The target is a bacterial HIT domain-containing protein.

Target sequence: MFELDERLANDTVVIGNFPLSVVLMSRDSRYPWCILVPRMANITESYQLTAEQQQQLCLESAMVAKTLMSEFNGDSMNVAALGNVVSQLHVHHVVRFTSDDTWPGPIWGVGEAVPYSDDVLMAMKSRIAAKLATQQDFIAD

Starting nanobody, numbered sequentially rather than by an antibody scheme: QVQLVESGGGLVQAGGSLRLSCAASGSIISKYISGWYRQAPGKQRELVAAITKVGVIVYADSVKGRFTLSRDNAKNTVYLQMNSLKPEDTAVYYCNVGNYGEYWGQGTQVTVSS

A model of the two together, with the target as the first chain:
């Protein structure tokens, strides 16, 4: 049975679902930042998915990346899966700006998270969910 | 000590426009989340619009398409352009700044007559 990792759940809010993956939004306001988690039990690496599931993940990742870049006019999209602390497969999509806190370096382990306030968090969730809902087979939470 | 000074409120007829300004003491507008809340008599304070450090802007559904949030980091000021005003927009508008929303202005009254 699929269950979202507690660390991921604590650091994010659920935006909605694609056919394969749940879409999370990070609580860290320093970057527009979504995470895809395939709803498959015991998956820690993308190669453990079937070929069809790997193709679906790639499609869902592309839809998230394109939507975030278009909506926020980012300078670069950073896509990464890092399983060292949270082993459950999760794919980060981070919109980067030349003005952001860590440019041009990667965001991992650098600086402090700046949480959204609750009201801003919910408004940001709604904004992203509305744009993702224009994509094929996305169902908002 | 952070101080936020709102200006630009007043009385306006429905359909009119106002521009609110919030000038901060010190260089905080570029460093924190900032924006505007409003509170009508007998109602809870509600988010109107906010902007993140990297310039991502969110709006309450009730003001989308009518209000525009902007900022000028060099002047340490955040602005709210309010167009197509409705009587329902009547409220005290507060500037709010901080990673946890901890700094508040004293508020500026906006009154929209029908």

All structures and binding changes described here are computed predictions, unconfirmed by measurement.

The first mutant, carrying V54P and V56Y in CDR2, is predicted to be a stronger binder than the starting nanobody. Where V56 meets only target F72 and M124, the larger tyrosine also reaches Y31, P32 and F97 and hydrogen-bonds to Y116 and the backbone of S29. P54 adds a backbone hydrogen bond to target S99. Either substitution may contribute, and this mutant becomes the working design.

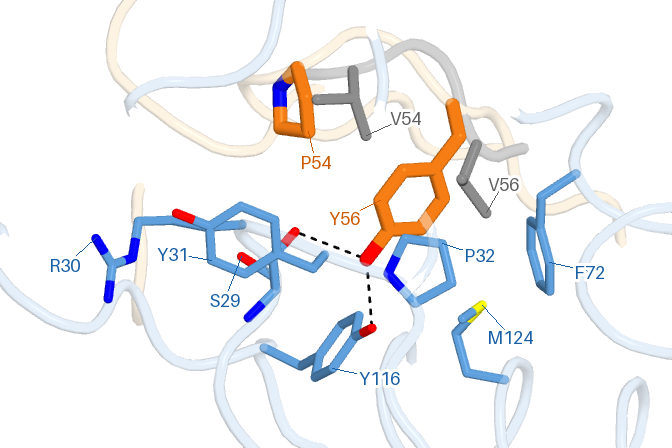
V56Y and V54P near target S29, Y31, P32, F72, Y116 and M124, with old side chains gray, new ones orange and target residues blue. In every panel, a dashed line is a polar contact in that particular model; the description keeps to bonds found in a majority of the models.

Compared with the working design, the binder carrying A50V and Y56R shows a large loss of predicted affinity. No reliable complex emerges, so the new contacts are unknown. Arginine plausibly suits the tyrosine's mostly hydrophobic surroundings poorly, although valine might also crowd target V120, which A50 already touches.

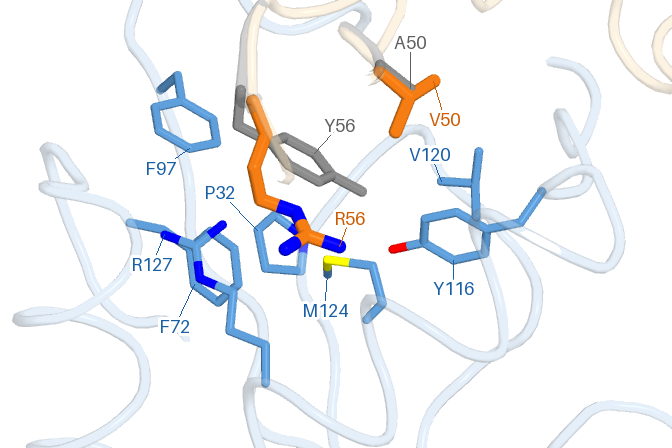
Y56R and A50V overlaid on the earlier pose, near target F72, F97, Y116, V120 and M124.

The K53R, Y56F and Y100W mutant is expected to bind less avidly than the working design. R53 retains the salt bridge to target D101, and W100 still rests against target P115. Phenylalanine preserves most of the ring contacts at position 56 but loses the hydrogen bonds, making the missing hydroxyl a possible cause.

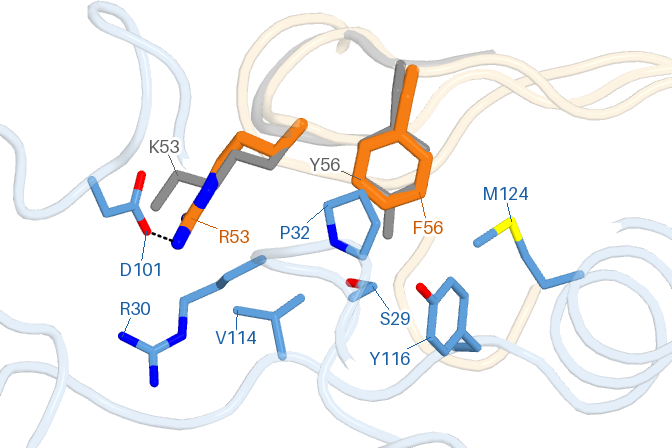
Y56F and K53R with target S29, P32, D101, Y116 and M124.

With P54I and I57T, the modelled binder holds the target less well than the working design. The hydrogen bond from position 57 to target R127 survives, as befits a backbone interaction. I54, however, loses the bond to target S99, and binder Y56 loses packing against target Y31 and Y116, suggesting that CDR2 is seated differently.

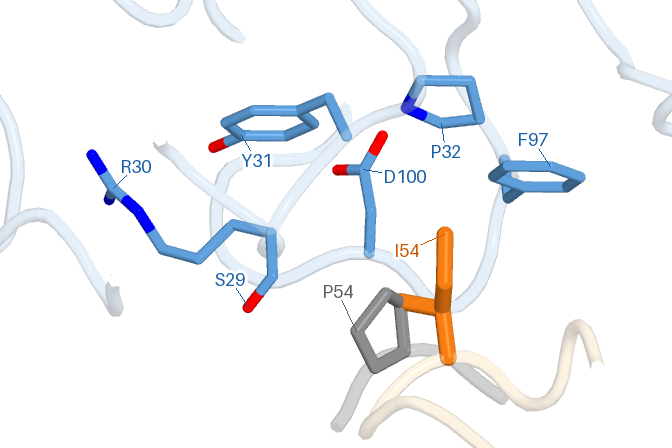
P54I beside target R30, P32, F97 and D100.

The Y56R and I57L mutant is dropped, as it is predicted to bind far worse. Again an arginine at position 56 accompanies a complex that cannot be placed with confidence. Because I57 bonds to the target through its backbone, exchanging the aromatic ring for a charge seems the likelier cause.

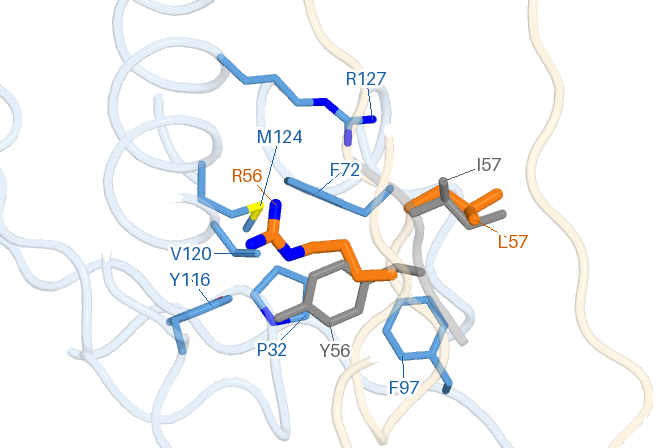
Y56R and I57L overlaid on the earlier pose, near target F72, F97, Y116, M124 and R127.

For Y100W with G101H, both in CDR3, the prediction is weaker binding. Tryptophan lies against target P115 just as tyrosine does, and histidine turns a marginal contact with target S117 into a fuller one. These contacts do not explain the loss, though the loop may tolerate bulk poorly or miss the flexibility of glycine.

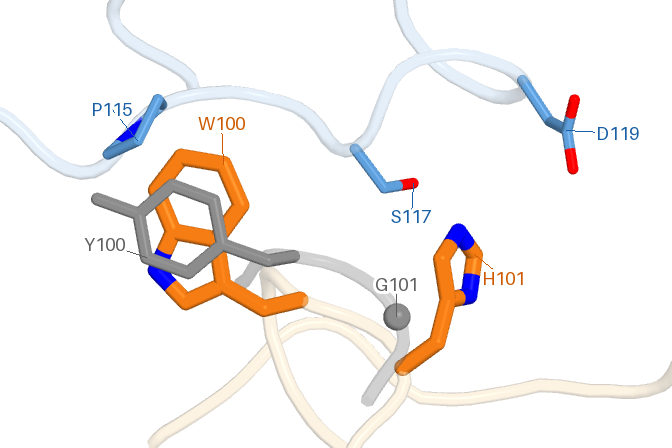
Y100W and G101H beside target P115, S117 and D119.

The Y100L mutant is computed to be a stronger binder than the working design. Tyrosine sits against target P115, whereas leucine only grazes P115 and S117. The gain belongs to this substitution alone, yet the reduced contact does not account for it; a smaller side chain may simply be easier to accommodate. L100 is carried forward.

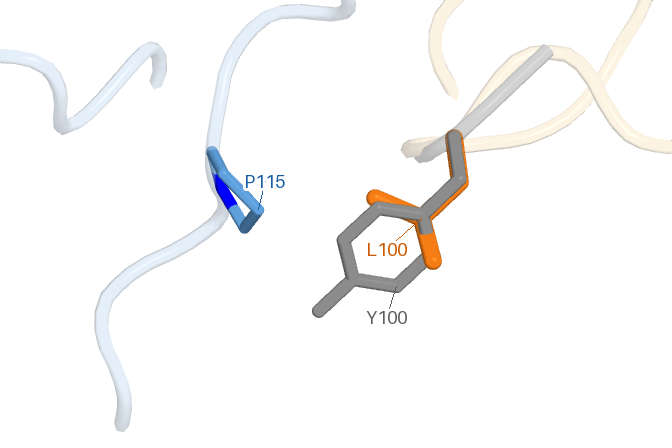
Y100L beside target P115.

Relative to this updated design, the binder carrying P54I and N99D shows a large loss of expected affinity. Its binding geometry is too uncertain to assign contacts. Both replaced residues take part in backbone hydrogen bonds, P54 with target S99 and N99 with target S117, so either CDR2 or CDR3 could be disturbed.

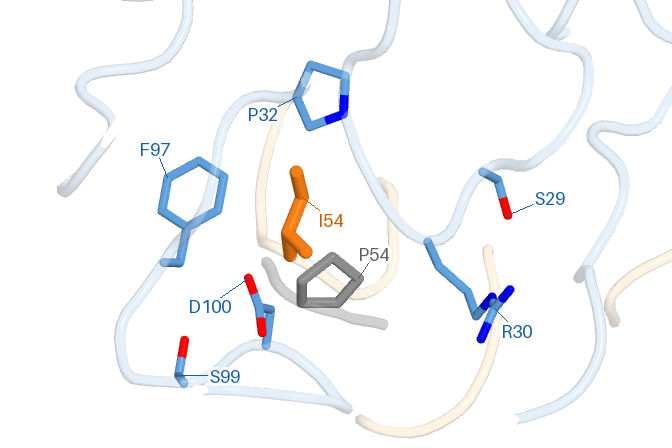
P54I with target R30, F97, S99 and D100.

The P54I and Y56V mutant is predicted to bind less avidly than the working design. Isoleucine touches target R30, F97 and D100 but forfeits the bond to S99. Valine reaches only target F72 and M124, giving up the tyrosine's hydrogen bonds and wider packing. Hydrophobic character alone appears insufficient at this pair of positions.

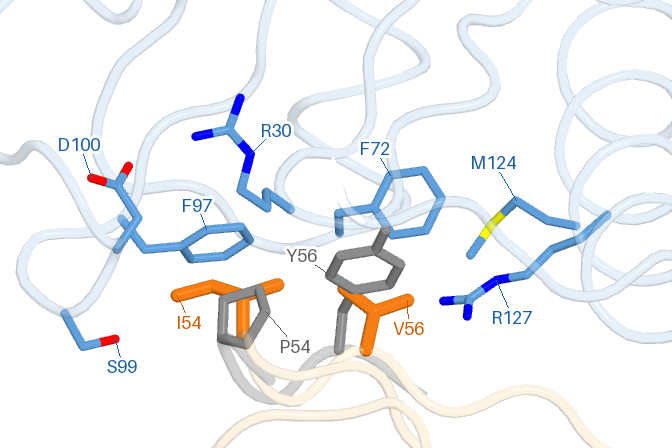
Y56V and P54I with target R30, F72, F97, S99, D100 and M124.

Bearing Y56Q, I57L and N99S, the modelled binder adheres far worse than the working design. Glutamine keeps contact only with target P32 and F72 and, although polar, reproduces none of the tyrosine's hydrogen bonds. L57 still bonds to target R127, but position 99 loses its bond to target S117, and P54 disengages from target S99 and D100. The damage thus seems spread over both loops.

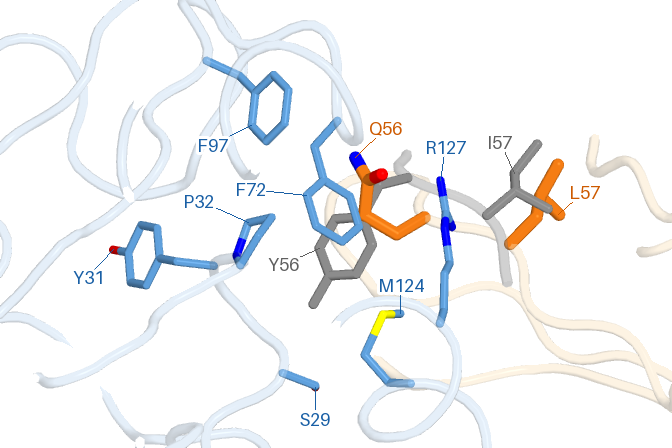
Y56Q and I57L with target S29, P32, F72, F97, M124 and R127.

The P54I and N99S mutant is set aside, with far weaker predicted binding. I54 touches target S99 without hydrogen-bonding to it, while the new serine merely skims target V114 to S117 and lacks the asparagine's backbone bond. Binder Y56 also loses contact with target F97. Loosening both loops together may explain the size of the loss.

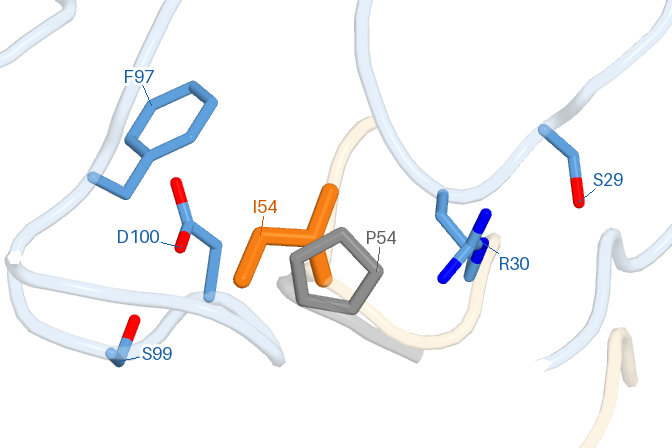
P54I near target S29, R30, F97, S99 and D100.

For I29F, N99D and E102Q together, the computed result is better binding. Neither position 29 in CDR1 nor position 102 in CDR3 contacts the target consistently, before or after. D99 loses the bond to target S117 and only brushes V114 and P115, while binder I33 gains contact with target S29. These changes leave the improvement largely unexplained, but suggest that the bond at position 99 is dispensable. All three substitutions enter the working design.

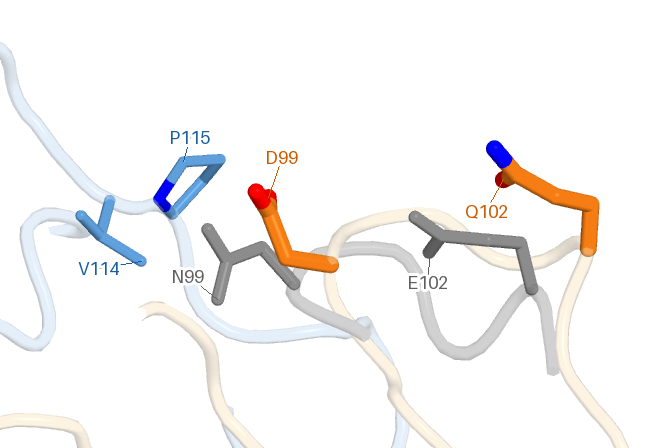
N99D and E102Q with target V114 and P115.

The I33L and D99S mutant is predicted to be a stronger binder than the working design. In CDR1, leucine keeps the contact with target Y116 and trades S29 for S117 and V120, whereas serine remains as peripheral as aspartate. Leucine's different branching may fit this patch better, although removing the charge at position 99 could also help. Both substitutions are retained.

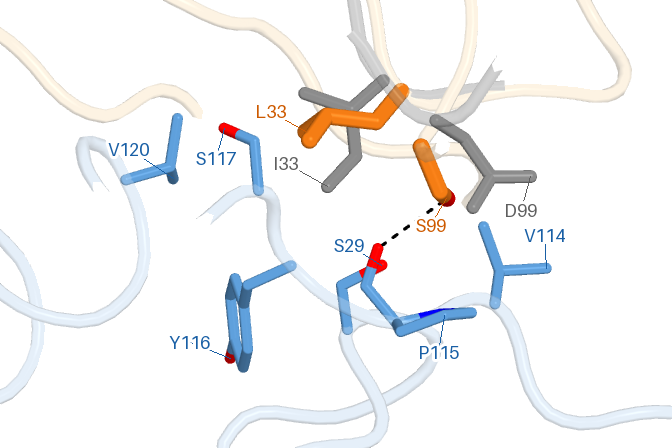
I33L and D99S with target S29, V114, P115, Y116, S117 and V120.

Against that design, the binder carrying K53R and S99M shows a large fall in computed affinity. Arginine preserves the salt bridge to target D101 but loses lysine's packing against it, and methionine settles against target P115. Such modest changes do not explain so large a loss.

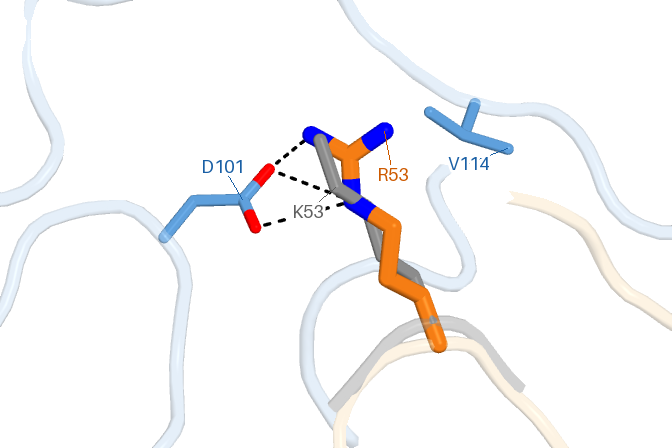
K53R with target D101 and V114.

The L33M and Y56F mutant is expected to bind far less avidly than the working design. Methionine loses contact with target S117, and phenylalanine again cannot hydrogen-bond to target S29 or Y116. Binder P54 and V58 also lose contact with target F97 and V120, respectively. This supports a role for the tyrosine hydroxyl, though Y56F is never tested alone.

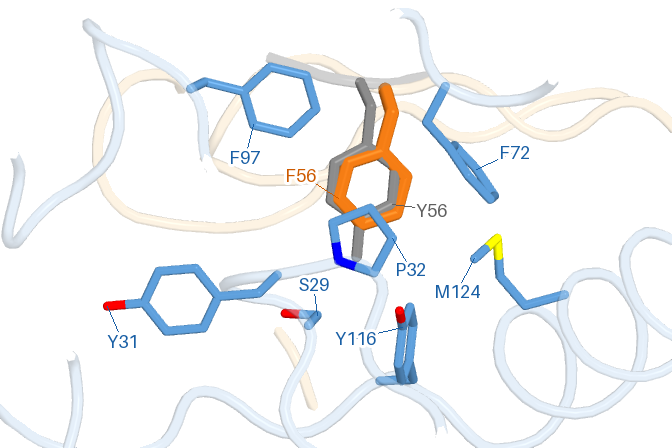
Y56F among target S29, Y31, P32, F72, F97, Y116 and M124.

With P54V and S99D, the modelled binder holds the target far worse than the working design. No dependable arrangement of the complex is found. Since aspartate at position 99 occurs in an earlier working design, suspicion falls mainly on the loss of proline, whose rigid ring may shape CDR2 for its bond to target S99.

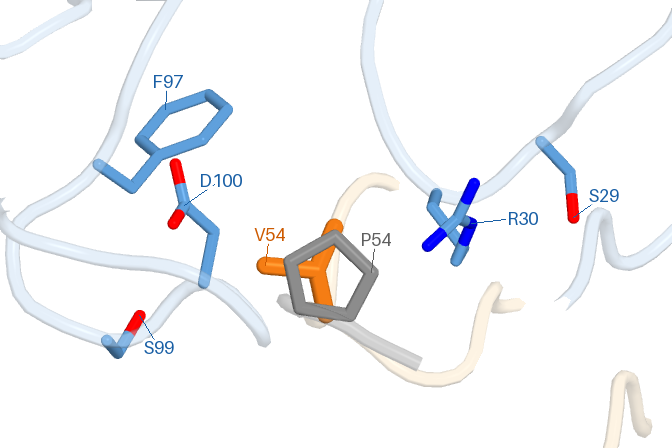
P54V near target S29, R30, F97, S99 and D100.

The best design overall carries I29F, I33L, V54P, V56Y, N99S, Y100L and E102Q. It is predicted to bind far better than the starting nanobody, through a confidently modelled interface.

Final sequence: QVQLVESGGGLVQAGGSLRLSCAASGSIFSKYLSGWYRQAPGKQRELVAAITKPGYIVYADSVKGRFTLSRDNAKNTVYLQMNSLKPEDTAVYYCNVGSLGQYWGQGTQVTVSS

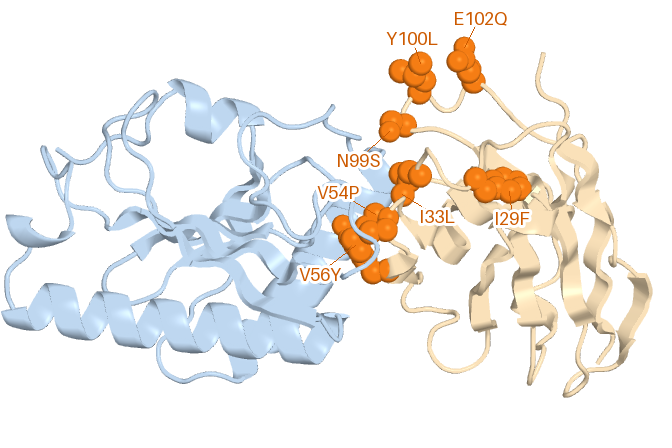
The final complex, with the target pale blue, the binder pale orange and side chains that differ from the start as orange spheres.

For this target, the predictions favor an interface centered on CDR2. Tyrosine at position 56 supplies a ring for the surface formed by target Y31, P32, F72, F97, Y116 and M124, and a hydroxyl for Y116 and the S29 backbone. Proline is preferred at 54, and lysine at 53 pairs with target D101. Around this core, hydrophobic binder residues L33, L47, A50 and V58 cover target V120 and its neighbors, framework Y37 hydrogen-bonds to target S117 and D119, and the I57 backbone bonds to target R127. In CDR3, light contact from serine at 99 and leucine at 100 appears sufficient. Although the evidence comes from combined substitutions, the predictions argue against replacing P54 or Y56, especially placing arginine at 56, and against arginine at 53 or added bulk at positions 99 to 101.